Designing an antibody against a helix-turn-helix protein

How does an antibody grip a surface where acidic, basic and nonpolar side chains lie close together? Any charge it covers needs a partner to replace the lost water, while nonpolar groups need a close fit. That is the problem posed by this largely helical site on a helix-turn-helix domain-containing protein from Enterobacteriaceae.

Target sequence: NTIVRSVRKEDFAQLMTEKNLWPELTKVLSWYICMLSKRDDVLVARSAYSVVREFLYEINDLTVHQQRDINVYDYIQEYTNLARSTIIKILSDLKKGQYIVVEKGRLLNLTALPEKY

Starting antibody variable domains: VH: EVQLVESGGGLVQPGGSLRLSCAASGFTFSIGEMNWVRQAPGKGLEWVGFILGKAKGETTEYSTSVKGRFTISRDNSKNTLYLQMNSLRAEDTAVYYCARLTNIDGDYFWGQGTLVTVSS VL: DIQMTQSPSSLSASVGDRVTITCRASSSVYYVHWYQQKPGKAPKLLIYDTDNLESGVPSRFSGSGSGTDYTLTISSLQPEDFATYYCQQSYTDPITFGQGTKLEIK

Here is the predicted structure of the unmutated complex.
């Protein structure tokens, strides 16, 4: 069991000022912002692969005729802000791992892609 | 089969204007960069400019030799690339190619070219 | 812009000779492409992504290189190989071409 105490909004500001607690609240908020930033950095580091993965599944759901009209590198570059070199590296790794078959920029086969790479 | 067919070339006097067209088929025209490349008689290949795909806002870039005088546009509903050439100079005399040359994995296409002659 | 410099600018050779054409970029590129052009025709792709042979191109053509230095090699020249050859980079916009190498019969 947990006992919780509450303070009215208008009393809270006065109490924080009287007890000189604004610096401590600032420290807590700063720590919380730093923790959120660390999580965002990890998620951003994964997003390039996740983006490419999503687009490969999207292309694989197109008709065979549409797939023959699309260069997968151009498609991904068109709809993302990923650098050309990043797309090349990710697709090369997936080709080496035999998760995809790509010839002349055309997606010919797609197997279940790992969630992270 | 990918096809790129240029048209609109011809003889024009210095200071004049000319519009080239490039009809495209066999690929998804609205995706990806299209380029104009020219070749003066007896000379090498010179990049003229590009236009990006629809999702990139069809942003254009030009070589310094033509910037301010040439305008690239595209009409994705007609699968057609355009080059509007104004204030033409003798040094603009060349065969003009439309091309898709930024693809990867061997996916490069050229048109047959159209000759532009700028002469009095 | 990345400048591509081909060497030599022209070359005379006999049928059966081995020929090497080089292409140097002013800064590192990931790959280059090689084109063959005959008079009055558009350039034809020979080698893409440095060392991949385009469909229908004879195996006597090969490419190699990395960074700033790239090479096109023809192992045994045939009469149909006399043409002008260009390298191209498309790693960085704008695309740029070498100045060309004219290969002539001796």
């Amino acid at each position: 069991n947990t006992i919780v105490r509450s303070v009215r909004k208008e009393d809270f500001a006065q109490l924080m000022t009287e007890k000189n607690l604004w610096p401590e609240l600032t420290k807590v908020l700063s720590w919380y912002i730093c923790m959120l930033s660390k999580r965002d950095d990890v998620l951003v580091a994964r997003s390039a692969y996740s983006v490419v993965r999503e687009f490969l599944y999207e292309i694989n759901d197109l008709t065979v005729h549409q797939q023959r009209d699309i260069n997968v590198y151009d498609y991904i570059q068109e709809y993302t802000n990923l650098a050309r070199s990043t797309i090349i590296k990710i697709l090369s790794d997936l080709k080496k791992g035999q998760y995809i078959v790509v010839e002349k920029g055309r997606l010919l086969n797609l197997t279940a892609l790992p969630e992270k790479y | 089969e990918v096809q790129l067919v240029e048209s609109g070339g011809g003889l024009v006097q210095p200071g004049g204007s000319l519009r080239l067209s490039c009809a495209a088929s066999g690929f998804t025209f609205s995706i990806g960069e299209m380029n104009w490349v020219r070749q003066a008689p007896g000379k090498g290949l010179e990049w003229v400019g590009f236009i990006l795909g629809k999702a990139k806002g069809e942003t254009t870039e030009y070589s310094t030799s033509v910037k301010g005088r040439f305008t690239i546009s595209r009409d994705n509903s007609k699968n057609t690339l355009y080059l509007q050439m104004n204030s033409l100079r003798a040094e603009d005399t060349a065969v003009y190619y439309c091309a898709r040359l930024t693809n990867i994995d061997g996916d490069y296409f050229w048109g047959q070219g159209t000759l532009v002659t700028v002469s009095s | 812009d990345i400048q591509m410099t081909q060497s030599p600018s022209s070359l005379s050779a006999s049928v059966g000779d081995r020929v090497t054409i080089t292409c140097r970029a002013s800064s590192s590129v990931y790959y280059v492409h090689w084109y063959q052009q005959k008079p009055g025709k558009a350039p034809k792709l020979l080698i893409y992504d440095t060392d991949n042979l385009e469909s229908g191109v004879p195996s006597r053509f090969s490419g190699s290189g990395s960074g700033t230095d790239y090479t096109l090699t023809i192992s045994s020249l045939q009469p149909e190989d006399f043409a002008t050859y260009y390298c191209q980079q498309s790693y960085t916009d704008p695309i740029t071409f070498g100045q060309g190498t004219k290969l002539e019969i001796k």

All structures and effects on binding described here come from computational prediction, not from experiment. Residues are numbered sequentially along each chain, without a standard antibody scheme. Each step alters the incumbent, the best design so far.

1. If the binder carries heavy-chain D105F with light-chain Y30Q and P94L, does predicted binding get stronger? Result: No, it is predicted to weaken sharply, and the starting design stays. In that design, heavy-chain Asp105 hydrogen-bonds to the backbone of target Lys104 and Gly105, light-chain Tyr30 rests against target Ile88, and light-chain Pro94 has no consistent contact. The variant cannot be placed reliably, so no single change can be blamed.

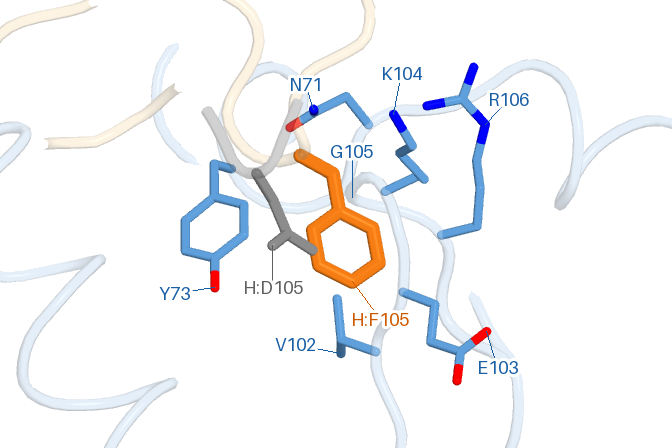
Heavy-chain D105F is overlaid on the earlier pose near target Val102, Lys104 and Gly105, with the old side chain gray, the new one orange and target residues blue. The close-ups each come from a single predicted structure, whose polar contacts are dashed; the text counts only contacts that most of the models share.

2. How do light-chain Y31L, Y91F and T92D affect recognition of the target? Result: Predicted recognition improves, and this design becomes the incumbent. Light-chain Leu31 settles against target Ile88, which the tyrosine only grazes. Light-chain Phe91 keeps the contact with target Ser85 and adds Ile88 and Lys89, while light-chain position 92 still only brushes target Arg84. Better nonpolar packing may explain the gain, but the changes come together and heavy-chain contacts also shift.

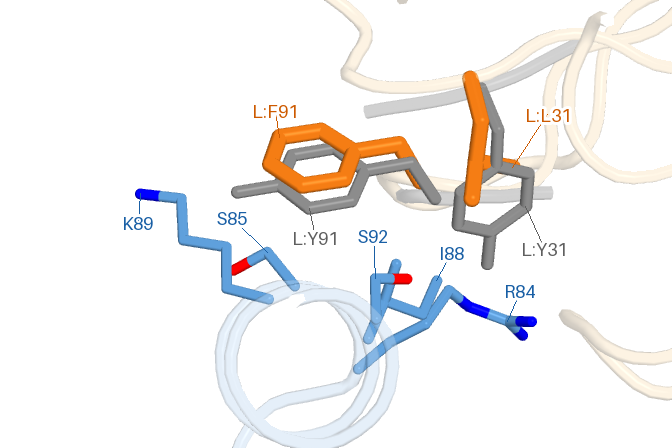
Light-chain Y91F and Y31L appear near target Ser85, Ile88 and Lys89, with the old binder overlaid on the new pose.

3. Does predicted binding rise after heavy-chain T28H and light-chain D92S? Result: No, the prediction stays about flat, and the incumbent remains. Heavy-chain His28 turns a glancing contact with target Asp69 into a hydrogen bond to its backbone, without evident benefit. Light-chain position 92 stays at the fringe of target Arg84.

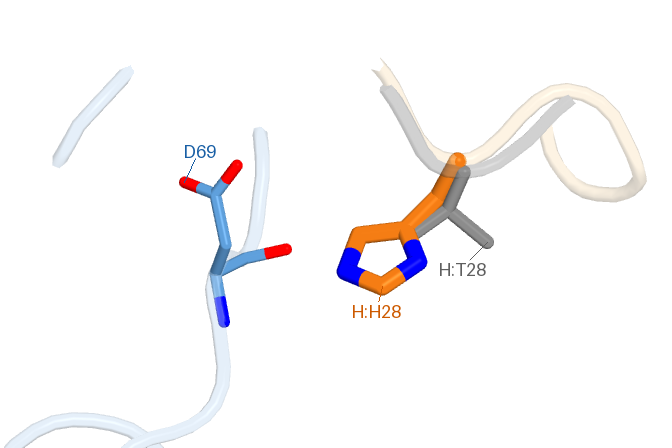
Heavy-chain T28H is shown beside target Asp69.

4. Which way does predicted affinity move with heavy-chain D105F alone? Result: Upward in the model, and the change is kept. The incumbent's aspartate touches target Lys95, Val102 and Lys104 and forms a salt bridge with Lys95. Phenylalanine gives up that bridge but lies against target Leu91, Lys95 and Val102, and its backbone hydrogen bond moves from target Lys104 to Gly105. The ring probably suits this patch because it covers hydrocarbon surface, which even lysine offers along its stem. Step 1 thus conceals a useful change.

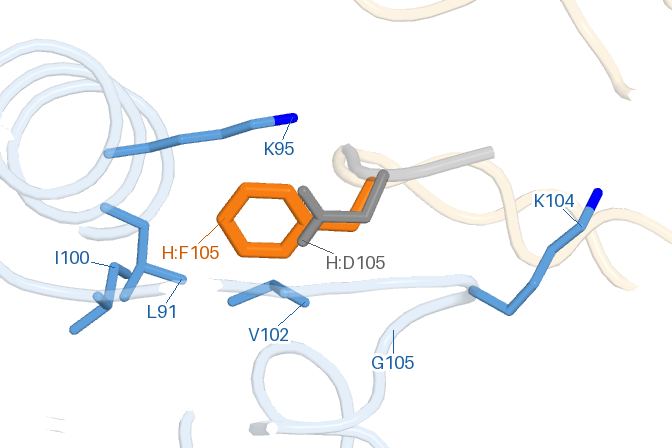
Heavy-chain D105F is shown among target Leu91, Lys95 and Val102.

5. With heavy-chain E33D and light-chain S90P and D92A, is binding expected to get stronger? Result: No, it is expected to weaken greatly, so none is kept. Heavy-chain Glu33 hydrogen-bonds to target Gln77 and pairs with target Arg84. Aspartate, one carbon shorter, does neither, and heavy-chain backbone bonds to target Glu78 also vanish. Both light-chain positions keep their contacts, which points to lost reach as a cause without isolating it.

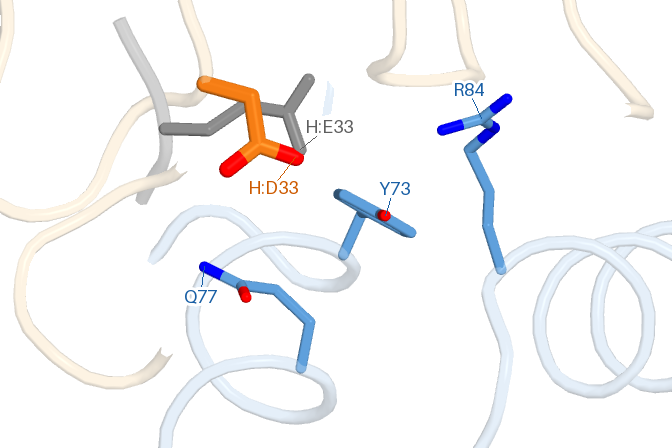
Heavy-chain E33D is shown with target Tyr73, Gln77 and Arg84.

6. What does heavy-chain A55R do to recognition? Result: Predicted recognition looks essentially the same, and alanine stays. Both residues lie against target Glu78 and Tyr79 and bond to Glu78 through their backbone. Arginine gains no salt bridge, suggesting that the backbone matters more here than the side chain.

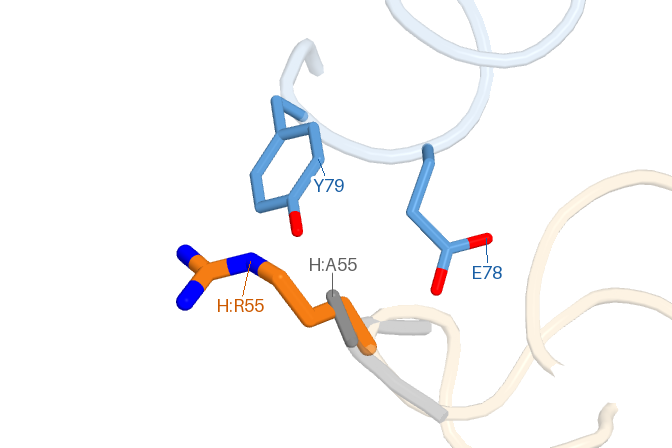
Heavy-chain A55R is shown beside target Glu78 and Tyr79.

7. Does computed binding rise after heavy-chain R100W and light-chain D93L? Result: No, computed binding falls steeply, and the incumbent holds. Heavy-chain Arg100 forms a salt bridge with target Asp74, as light-chain Asp93 does with target Arg84. Hydrophobic replacements cannot pair with those charges. That is a plausible cause, though the variant has no trustworthy placement and the two effects cannot be separated.

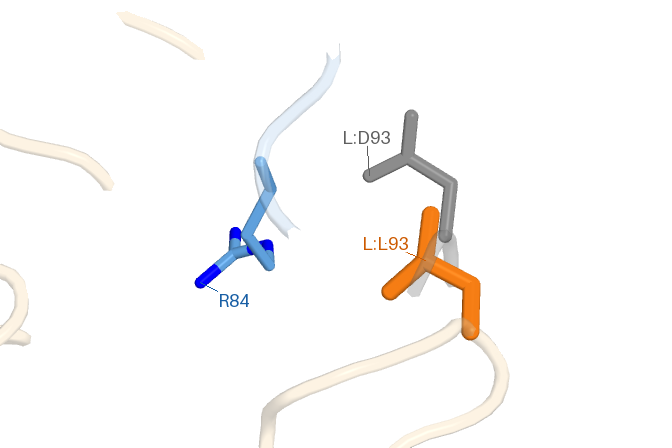
Light-chain D93L is shown beside target Arg84.

8. In which direction does modelled affinity move with light-chain Y30Q alone? Result: Far downward in the model, so tyrosine stays. In the incumbent, light-chain Tyr30 lies along target Lys89, Ser92 and Asp93 and hydrogen-bonds to that aspartate. Glutamine only skims this helix, and light-chain Leu31 loses its hold on target Ile88. The broad ring seems to provide a fit that a flexible amide does not match.

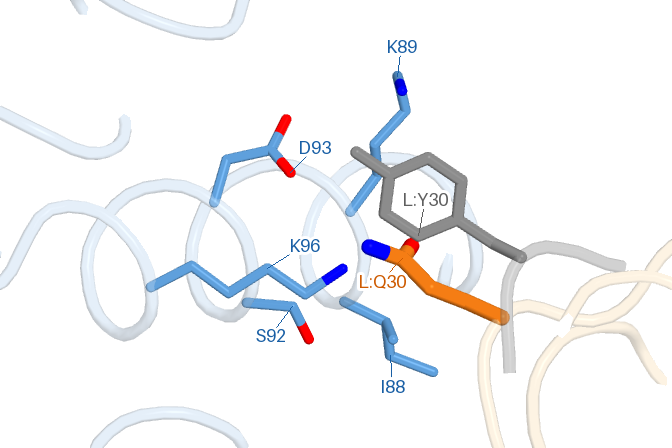
Light-chain Y30Q is shown with target Ile88, Lys89, Ser92 and Asp93.

9. If the binder carries light-chain N52D and F91Y, does predicted binding strengthen? Result: Yes, it is predicted to strengthen, and both changes are carried forward. At light-chain position 52, asparagine scarcely reaches target Lys95, whereas aspartate forms a salt bridge with it. Restored light-chain Tyr91 keeps its contacts with target Ser85 and Ile88 but loses Lys89. The new charge pair is the likelier contributor, although neither change is tested alone.

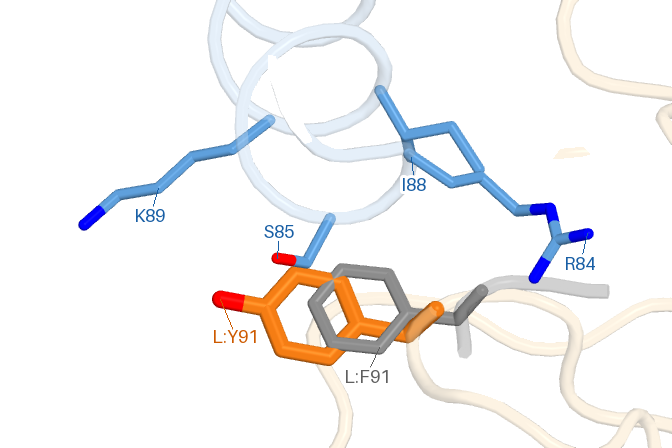
Light-chain F91Y is shown with target Ser85, Ile88 and Lys89.

10. How does recognition respond to heavy-chain I31E and K56F with light-chain Y91Q? Result: Predicted recognition suffers badly, and all three are dropped. In the incumbent, heavy-chain Ile31 contacts target Asp74 and Glu78, heavy-chain Lys56 meets target Glu78 and the Thr80 backbone, and light-chain Tyr91 covers target Ser85 and Ile88. Adding an acid and removing a base near target acids may cause repulsion, but no dependable arrangement emerges to confirm this.

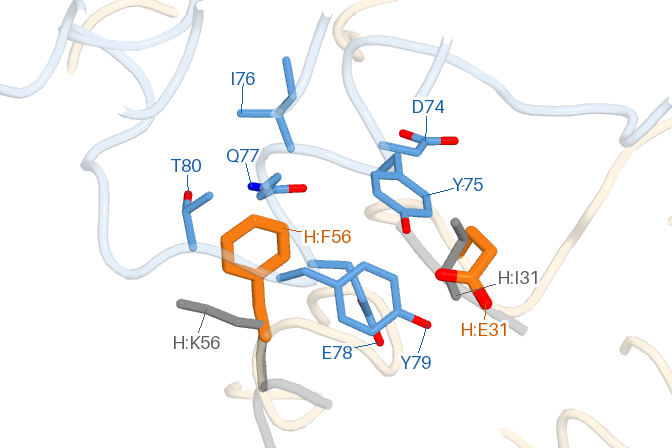
Heavy-chain K56F and I31E are overlaid on the earlier pose near target Asp74, Glu78 and Thr80.

11. Is binding predicted to rise after light-chain Y30Q and D92T? Result: No, it is predicted to fall, and the incumbent stays. Glutamine again loses the tyrosine's close fit and its hydrogen bond to target Asp93. Threonine, like the aspartate it replaces, hardly meets target Arg84. The missing ring probably explains the decline, but the contacts do not show why it is milder than in step 8.

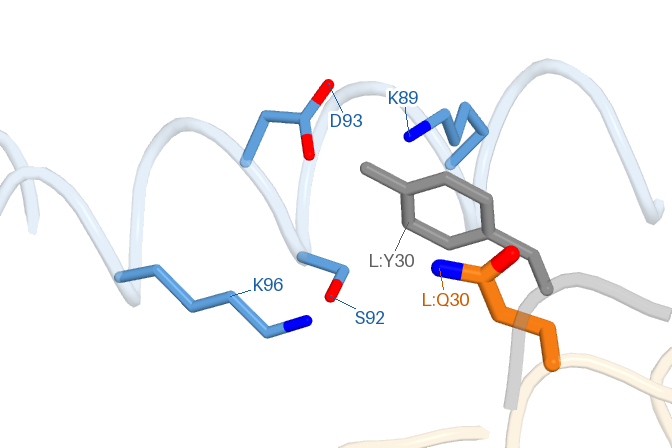
Light-chain Y30Q is shown with target Lys89, Ser92, Asp93 and Lys96.

12. Where does expected affinity go with light-chain L31P, D92T and I95L? Result: Downward in the prediction, so none is adopted. Light-chain Pro31 still meets target Ile88, and the other two positions keep their contacts with target Arg84. Nearby, light-chain Tyr30 trades packing against target Lys89 for a bond to target Ser92, and light-chain Tyr91 loses its backbone bond to target Ser85. Altered loop shape may be responsible.

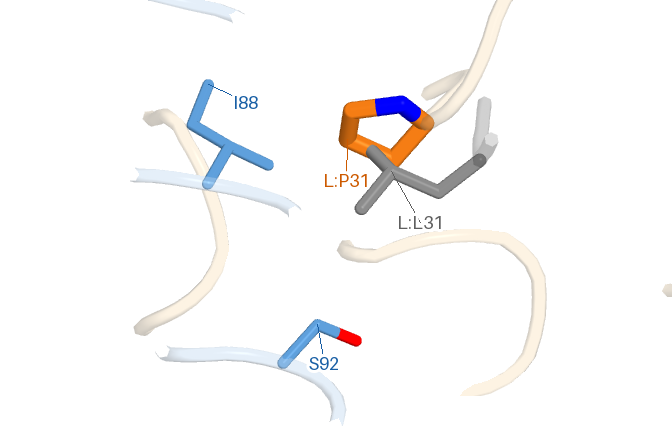
Light-chain L31P is shown beside target Ile88 and Ser92.

13. If the binder carries light-chain D49Q, does modelled binding get stronger? Result: No, modelled binding becomes much weaker, and aspartate stays. Its salt bridge with target Lys95 gives way to hydrogen bonds with target Ser92 and Lys95. As this is the only change, it suggests that neutral hydrogen bonds are a poor substitute for the charge pair.

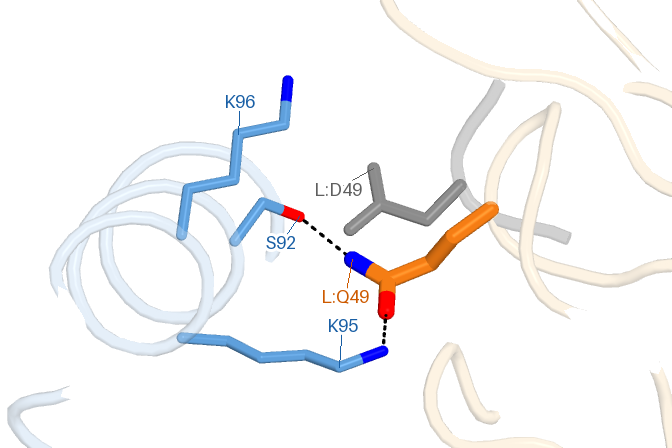
Light-chain D49Q is shown with target Ser92, Lys95 and Lys96.

14. What effect do light-chain Y30G and D93N have on recognition? Result: Predicted recognition suffers severely, and the incumbent remains. Glycine has no side chain to replace the tyrosine's contacts with target Lys89, Ser92 and Asp93. Light-chain Asn93 offers target Arg84 a hydrogen bond in place of a salt bridge. Either loss could contribute.

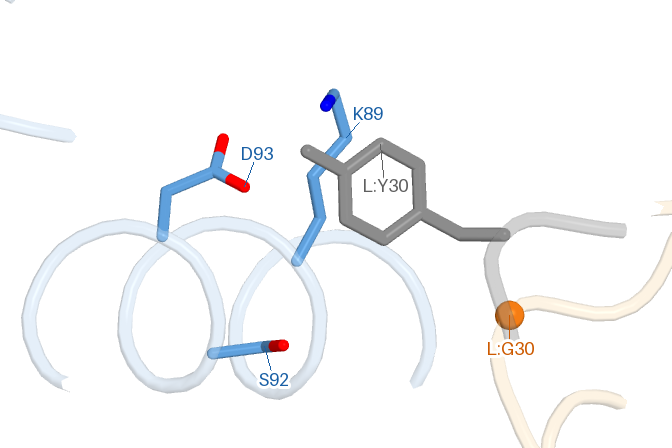
Light-chain Y30G is shown with target Lys89, Ser92 and Asp93.

15. Does predicted binding rise after light-chain Y30Q and L31E? Result: No, predicted binding falls, and neither change is kept. This time glutamine does lie against the helix, bonding to target Ser92 and Asp93. Light-chain Glu31 exchanges leucine's contact with target Ile88 for a hydrogen bond to target Ser92 and a salt bridge with target Lys96. Heavy-chain contacts with target Gln77 and Val72 are lost. The added polar bonds apparently fail to repay these losses.

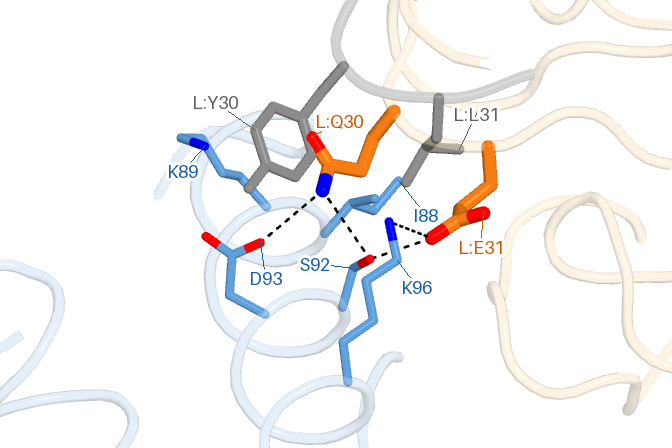
Light-chain Y30Q and L31E are shown with target Ile88, Ser92, Asp93 and Lys96.

The best design is the incumbent from step 9, which carries heavy-chain D105F and light-chain Y31L, N52D and T92D. It is predicted to bind far better than the start, and its interface is modelled with confidence.

Final sequences: VH: EVQLVESGGGLVQPGGSLRLSCAASGFTFSIGEMNWVRQAPGKGLEWVGFILGKAKGETTEYSTSVKGRFTISRDNSKNTLYLQMNSLRAEDTAVYYCARLTNIFGDYFWGQGTLVTVSS VL: DIQMTQSPSSLSASVGDRVTITCRASSSVYLVHWYQQKPGKAPKLLIYDTDDLESGVPSRFSGSGSGTDYTLTISSLQPEDFATYYCQQSYDDPITFGQGTKLEIK

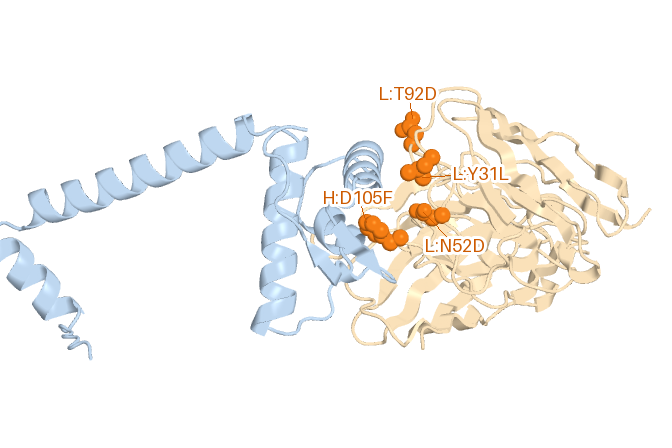
The final complex shows the target in pale blue and the binder in pale orange, with side chains that differ from the start as orange spheres.

The predictions favor a binder that covers nonpolar patches and pairs the surrounding charges. For packing, they favor phenylalanine at heavy-chain 105 against target Val72, Leu91 and Val102, and tyrosine at light-chain 30 along target Lys89, Ser92 and Asp93. Leucine at light-chain 31 and an aromatic ring at light-chain 91 appear to suit target Ile88, although neither is tested alone.

For charge, they favor aspartate at light-chain 49, facing target Lys95. Combined changes also support aspartate at light-chain 52 for the same lysine, glutamate at heavy-chain 33 and aspartate at light-chain 93 for target Arg84, and arginine at heavy-chain 100 for target Asp74. The predictions argue against neutralizing or shortening these partners, disturbing the heavy-chain backbone bonds to target Glu78, placing an acid beside that residue, or trading well-fitted rings and nonpolar side chains for extra polar bonds.